# Side-chain changes in a minibinder directed at a TnsA C-terminal domain-containing protein

The site on this target, a TnsA endonuclease C-terminal domain-containing protein from Vibrio anguillarum, poses a mixed chemical problem. Its helices and loops place leucines and valines beside lysine, glutamine and histidine, so a partner faces nonpolar surface interspersed with groups that are costly to remove from water. All structures and effects described here come from comparing computed models, and none is measured.

Target sequence: TERQVEPGLKENLQWLHPALVNDSGERSNQELLSIVERLLTHQNVKVGGLCAQLDDSYQVEPGFHIEAFRLAIARKIVLAPLAQSFYHWTTSELVITEHSLELRRGNVS

Starting binder sequence: MLSREEAIELVYKENSDFDDENDKDVDDYENGLVAFFGSGDILYMYFVDYDDESLDVLIYDKDTQVLEVN

Structure prediction before any mutation:
Amino acid sequence: TERQVEPGLKENLQWLHPALVNDSGERSNQELLSIVERLLTHQNVKVGGLCAQLDDSYQVEPGFHIEAFRLAIARKIVLAPLAQSFYHWTTSELVITEHSLELRRGNVS
Amino acid sequence: MLSREEAIELVYKENSDFDDENDKDVDDYENGLVAFFGSGDILYMYFVDYDDESLDVLIYDKDTQVLEVN
């Protein structure tokens, strides 16, 4: 059991890998934080479904929000329950990190 | 270009404690494989690309929930 990894954790870490190793830096941390905060205005909603709904309502290409969310996790802007299958993630389980809170304070002008 | 067996050998060279018995800790991934090795709260992930012959090491701490590229 010490060598076994939860199937949800394996899937999520594989999903995150490209965002970790291929991050061009093109999208700003402030943009990603804004997108995470947008998700958090919806309490206890399935993340996958919400992202799809937001793509439509904000008239952006499919995948826009979920890709930004993935990058936000990779940059440690938001914590998600990685040991659980993505299908079960709700917005109530997402936590904005202290790093992100510092970004918001530092961006006051 | 690496074979699957050569890719696993790269993982062994990186971590001699890795055990691929029954292949349950190795999955197909993109144009290569990913191997998993747990030690306490730390999970190591070895991503090998067959064509690039490259190895990426990711480290996840289950206690702190910090994920890093090594």

The 70-residue binder meets the target mainly through its β-strands. Each variant is built on and compared with the template, the best design up to that point. Residues belong to the binder unless assigned to the target.

## p.Phe36His, p.Tyr60Arg and p.Lys62His

With p.Phe36His, p.Tyr60Arg and p.Lys62His, predicted affinity decreases sharply. In the template, Phe36 lies against target Lys10 and Gln14, Tyr60 covers target Leu9, Leu13 and Leu82, and loop residue Lys62 grazes the surface. The variant cannot be placed reliably and is discarded. Polar replacements for the aromatic side chains plausibly disrupt packing, although no individual change is isolated.

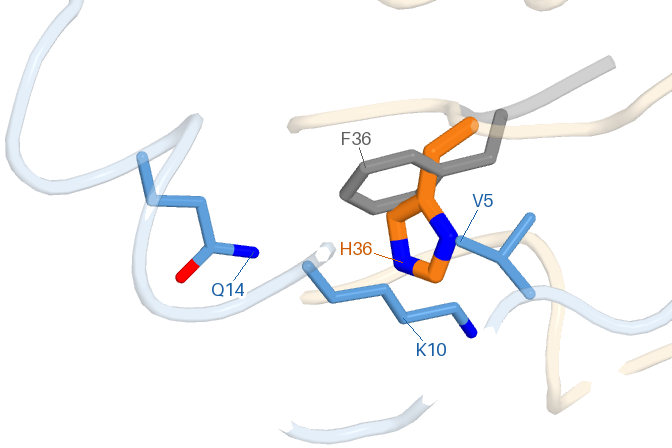
The p.Phe36His site near target Val5, Lys10 and Gln14, with the variant overlaid on the template's pose (old side chain gray, new orange, target residues blue). These views use one predicted model apiece and draw its polar contacts as dashes; some don't hold up in repeat predictions, and the text doesn't count them.

## p.Phe36Glu, p.Phe47Tyr and p.Leu58Arg

The p.Phe36Glu, p.Phe47Tyr and p.Leu58Arg variant is predicted to bind far less tightly than the template, which stays. Alongside Phe36, the template sets Phe47 against target Gln14 and His17, and Leu58 against target His17 and Leu20. No dependable pose emerges for the variant, so the cost of burying new charges is only a possible explanation.

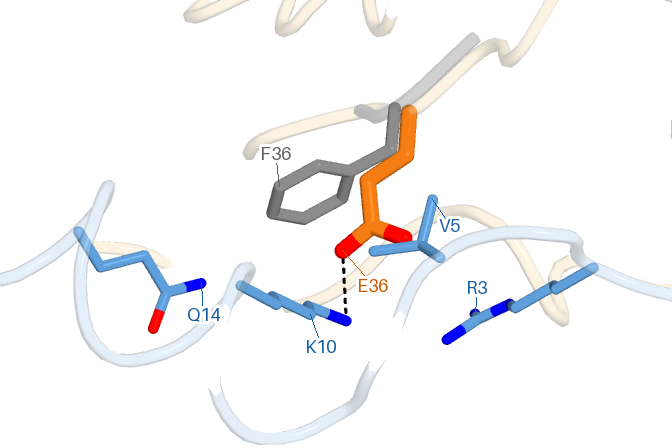
The p.Phe36Glu change with target Arg3, Val5, Lys10 and Gln14.

## p.Leu58Phe

Modelled engagement of the target persists essentially unchanged with p.Leu58Phe. On strand 4, the ring meets target His17 and Leu20 just as leucine does, while some other contacts lapse, including the hydrogen bond from Asp56 to target His17. The position appears to accept a larger hydrophobe without benefit, and Leu58 is kept.

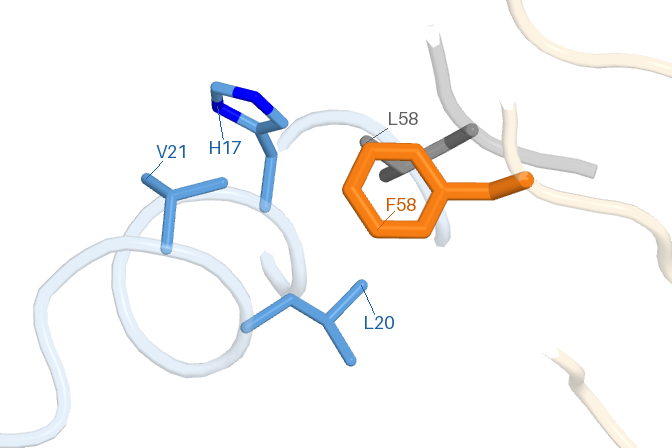
The p.Leu58Phe change with target His17, Leu20 and Val21.

## p.Lys24Tyr, p.Phe36Trp and p.Asp56Glu

Combining p.Lys24Tyr, p.Phe36Trp and p.Asp56Glu greatly increases predicted affinity, and this variant becomes the template. On strand 2, Trp36 retains contact with target Lys10 and Gln14 and extends to target Val5 and Leu13. Position 24 gives up a backbone hydrogen bond to target Lys10 and only brushes target Glu2. Glu56 keeps the hydrogen bond to target His17 but leaves target Val21. The indole's broader coverage is a plausible source of the gain, though the changes are not separated.

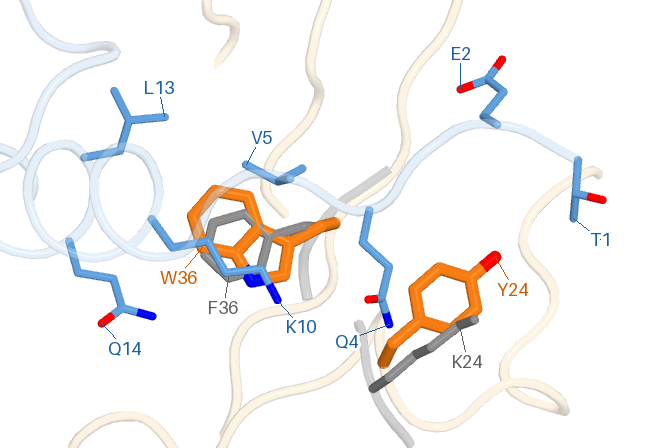
The p.Phe36Trp and p.Lys24Tyr changes with target residues including Glu2, Val5, Lys10, Leu13 and Gln14.

## p.Glu56Gln

The p.Glu56Gln variant is expected to bind about as tightly as the template. The amide still forms a hydrogen bond to target His17 and also touches target Val21, suggesting that negative charge is dispensable here. The template retains Glu56.

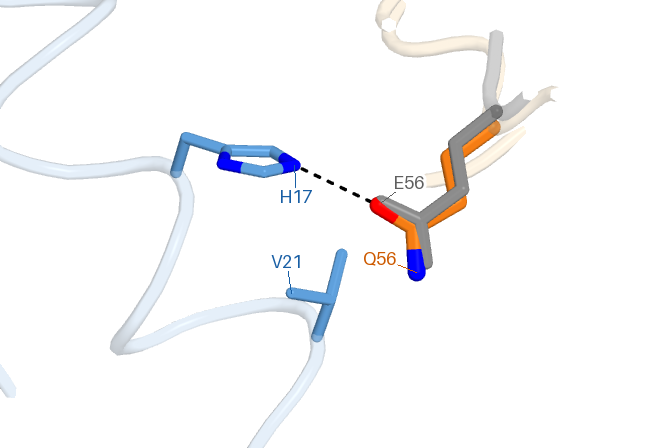
The p.Glu56Gln change with target His17 and Val21.

## p.Asp27His and p.Glu68Val

Computed engagement wanes markedly with p.Asp27His and p.Glu68Val, and neither is adopted. On strand 1, Asp27 forms a salt bridge with target Lys10, whereas His27 offers hydrogen bonds to target Lys10 and Gln14. On strand 5, Val68 loses the contact that glutamate makes with target Lys76. Both changes remove an acid beside a target lysine, so poorer charge complementarity may be responsible.

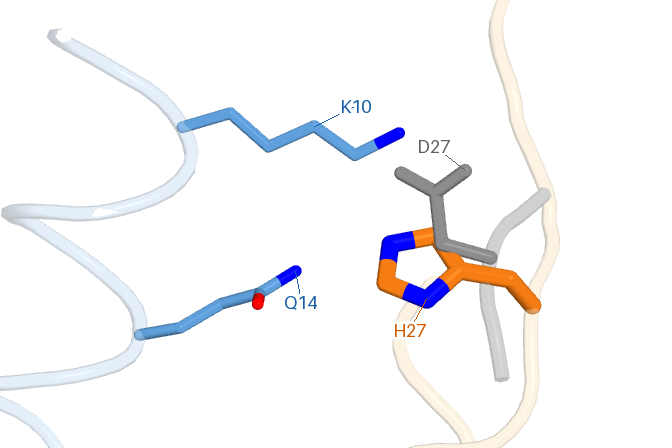
The p.Asp27His change with target Lys10 and Gln14.

## p.Trp36Glu

The predicted affinity of the p.Trp36Glu variant decreases steeply. Glutamate still reaches target Val5 and Lys10 but no longer meets target Leu13 or Gln14. Even beside a lysine, this position appears to need broad nonpolar surface more than an opposite charge, and Trp36 stays.

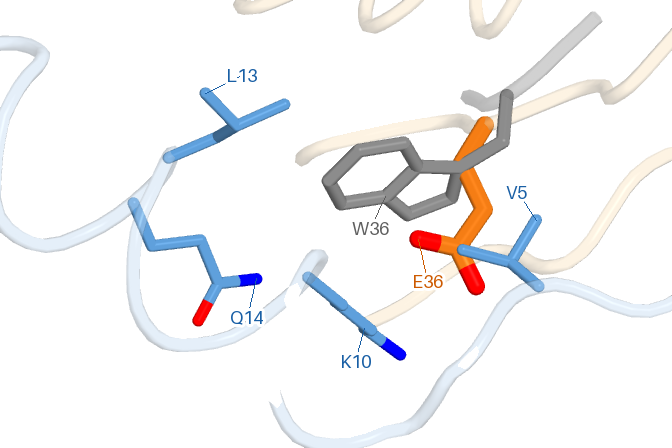
The p.Trp36Glu change with target Val5, Lys10, Leu13 and Gln14.

## p.Tyr24Phe and p.Tyr60Leu

With p.Tyr24Phe and p.Tyr60Leu, the design is predicted to bind less tightly than the template, which is retained. Phe24 loses only a glancing contact with target Glu2. On strand 4, Leu60 reaches target Leu9 alone, whereas tyrosine also spans target Leu13 and Leu82. Reduced coverage of this leucine cluster seems the likelier cause.

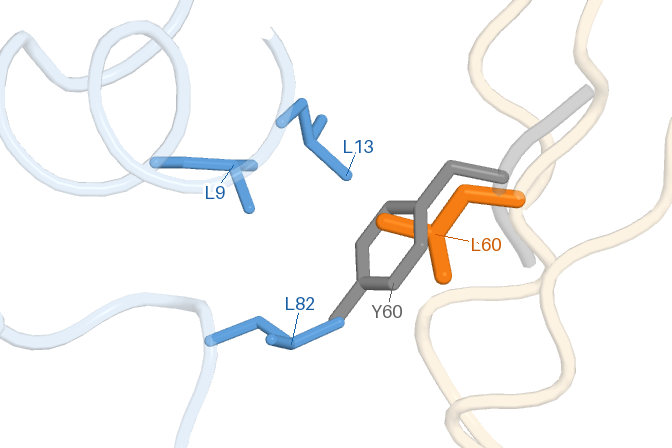
The p.Tyr60Leu change with target Leu9, Leu13 and Leu82.

## p.Tyr24Gly and p.Tyr60Phe

Modelled engagement intensifies with p.Tyr24Gly and p.Tyr60Phe, and both enter the template. Phe60 preserves the ring's contacts with target Leu9, Leu13 and Leu82, while Gly24 makes no lasting contact. Elsewhere, Gln65 gains hydrogen bonds to the backbone of target Leu82 and Ala83. Removing a hydroxyl near leucines or freeing the loop could each help, and their contributions are unresolved.

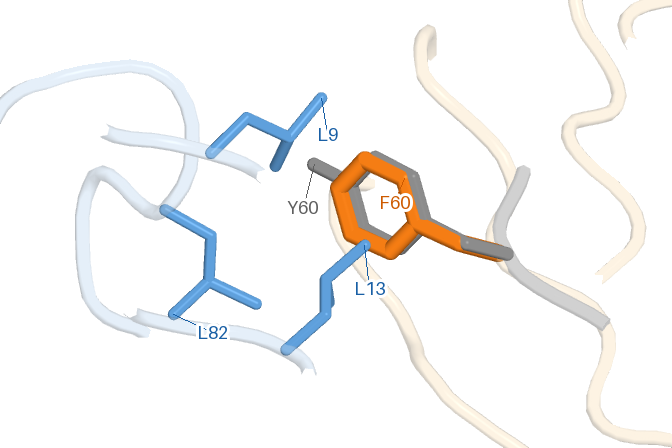
The p.Tyr60Phe change with target Leu9, Leu13 and Leu82.

## p.Leu43Ala and p.Glu56Gln

Predicted affinity decreases with p.Leu43Ala and p.Glu56Gln, so the template stands. Ala43 on strand 3 still touches target Val5, and Gln56 still bonds to target His17. However, Phe60 loses target Leu13, and the salt bridge from Asp27 to target Lys10 disappears. Because p.Glu56Gln alone is neutral on an earlier template, the smaller side chain at position 43 is the probable cause.

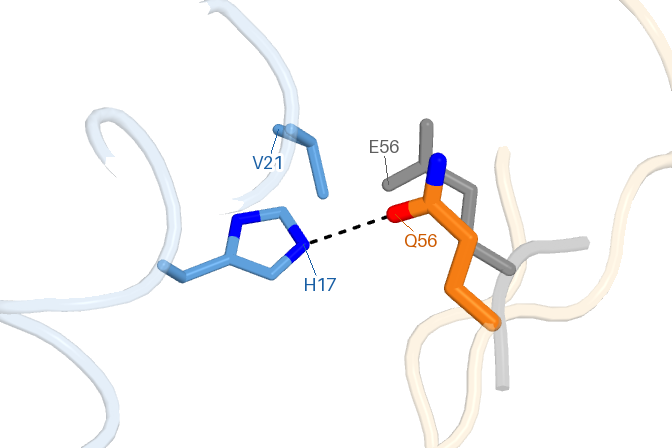
The p.Glu56Gln change in this variant, with target His17 and Val21.

## p.Glu56Asp and p.Gln65Gly

The p.Glu56Asp and p.Gln65Gly variant is computed to bind about as tightly as the template and is not carried forward. Asp56 maintains the hydrogen bond to target His17 and adds contact with target Val21. Gly65 forfeits the bonds to the backbone of target Leu82 and Ala83, which suggests that they contribute little or that their loss is offset.

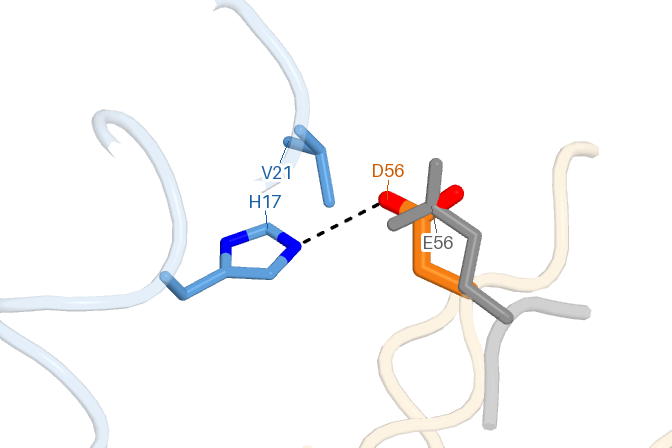
The p.Glu56Asp change with target His17 and Val21.

## p.Gly38Leu

Predicted engagement wanes with p.Gly38Leu. Glycine on strand 2 has no stable target contact, whereas leucine rests against target Arg3 and Val5. Although further contacts appear elsewhere, Tyr29 loses target His17 and Trp36 loses target Leu13. The added bulk may shift the binder away from more valuable interactions, and Gly38 remains.

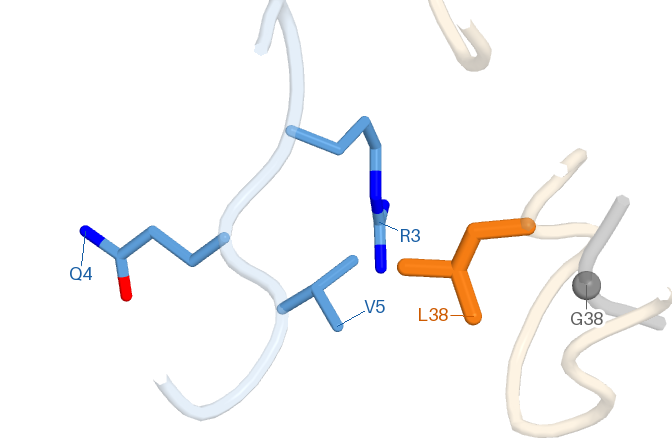
The p.Gly38Leu change with target Arg3, Gln4 and Val5.

## p.Lys62Phe

The predicted affinity of the p.Lys62Phe variant increases, making it the new template. Lys62 has no persistent partner on the target, but phenylalanine in this loop settles against target Leu9, and Gln65 gains contact with target Pro81. The ring probably extends the nonpolar cover that Phe60 provides.

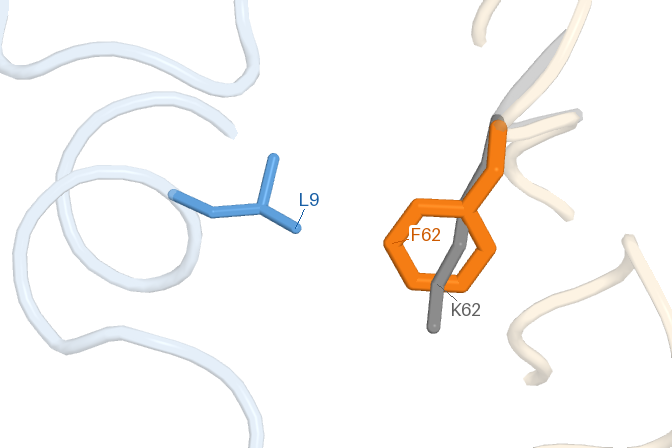
The p.Lys62Phe change with target Leu9.

## p.Glu56Asn and p.Phe60Tyr

With p.Glu56Asn and p.Phe60Tyr, the design is expected to bind about as tightly as the template, which is kept. Asn56 exchanges the hydrogen bond to target His17 for contact with target Val21, and Tyr60 covers the same target leucines as phenylalanine. Unless the effects cancel, neither that bond nor the ring hydroxyl matters much here.

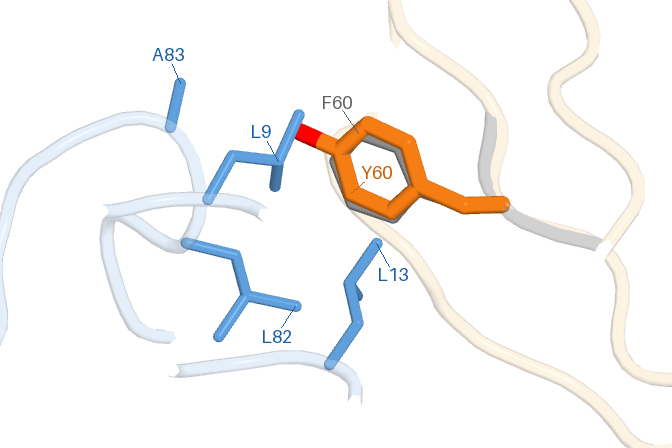
The p.Phe60Tyr change with target Leu9, Leu13, Leu82 and Ala83.

## p.Asp27Ala and p.Glu56Arg

Modelled engagement wanes severely with p.Asp27Ala and p.Glu56Arg, and both are dropped. Alanine cannot form the salt bridge to target Lys10, and arginine replaces a partner of target His17 with a long cation. Either could be damaging, but the variant's placement is too uncertain to tell.

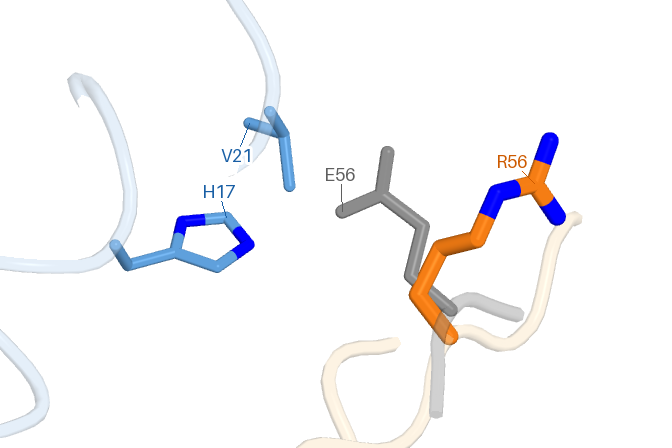
The p.Glu56Arg change with target His17 and Val21.

## p.Gly24Glu, p.Phe62Ile and p.Gln65Ile

Predicted affinity decreases greatly with p.Gly24Glu, p.Phe62Ile and p.Gln65Ile, leaving the template in place. The changes add charge to a loop, remove the ring beside target Leu9, and eliminate the amide that bonds to the backbone of target Leu82 and Ala83. Without a trustworthy pose, contacts cannot establish the cause.

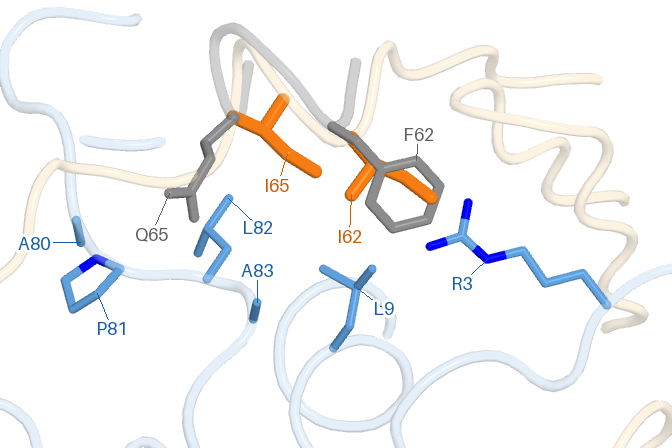
The p.Gln65Ile and p.Phe62Ile changes with target residues including Leu9, Pro81, Leu82 and Ala83.

## The resulting design and the preferences of the site

The best design carries p.Lys24Gly, p.Phe36Trp, p.Asp56Glu, p.Tyr60Phe and p.Lys62Phe. It is predicted to bind far better than the starting design, and its interface is modelled with confidence.

Final binder sequence: MLSREEAIELVYKENSDFDDENDGDVDDYENGLVAWFGSGDILYMYFVDYDDESLEVLIFDFDTQVLEVN

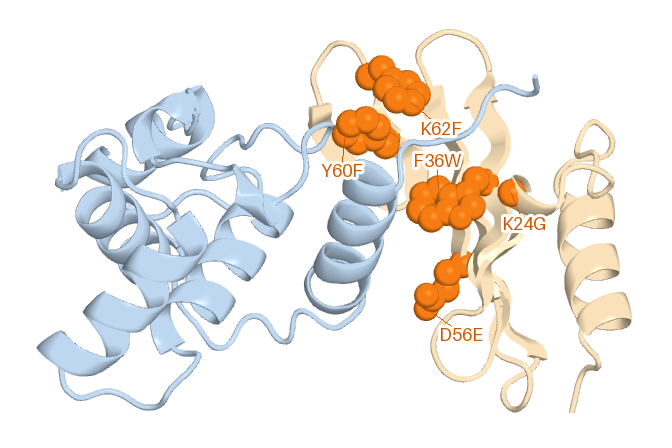
The whole final complex, with the target pale blue, the binder pale orange and side chains that differ from the start as orange spheres.

The predictions favor aromatic cover over the target's nonpolar surface: tryptophan at position 36 across target Val5, Lys10, Leu13 and Gln14, phenylalanine or tyrosine at 60 over target Leu9, Leu13 and Leu82, and phenylalanine at 62 beside target Leu9. Leucine at 43 and leucine or phenylalanine at 58 appear to support this face. Tyr29, Met45, Leu67 and Val69 also contact the target but are untested.

Among polar positions, the models appear to favor acids at 27 and possibly 68, near target lysines, although neither is changed alone. Position 56 accepts acids or amides. The predictions argue against glutamate at 36 and leucine's bulk at 38 and, less directly, against shrinking residues 43 and 60 or placing arginine at 56, 58 or 60.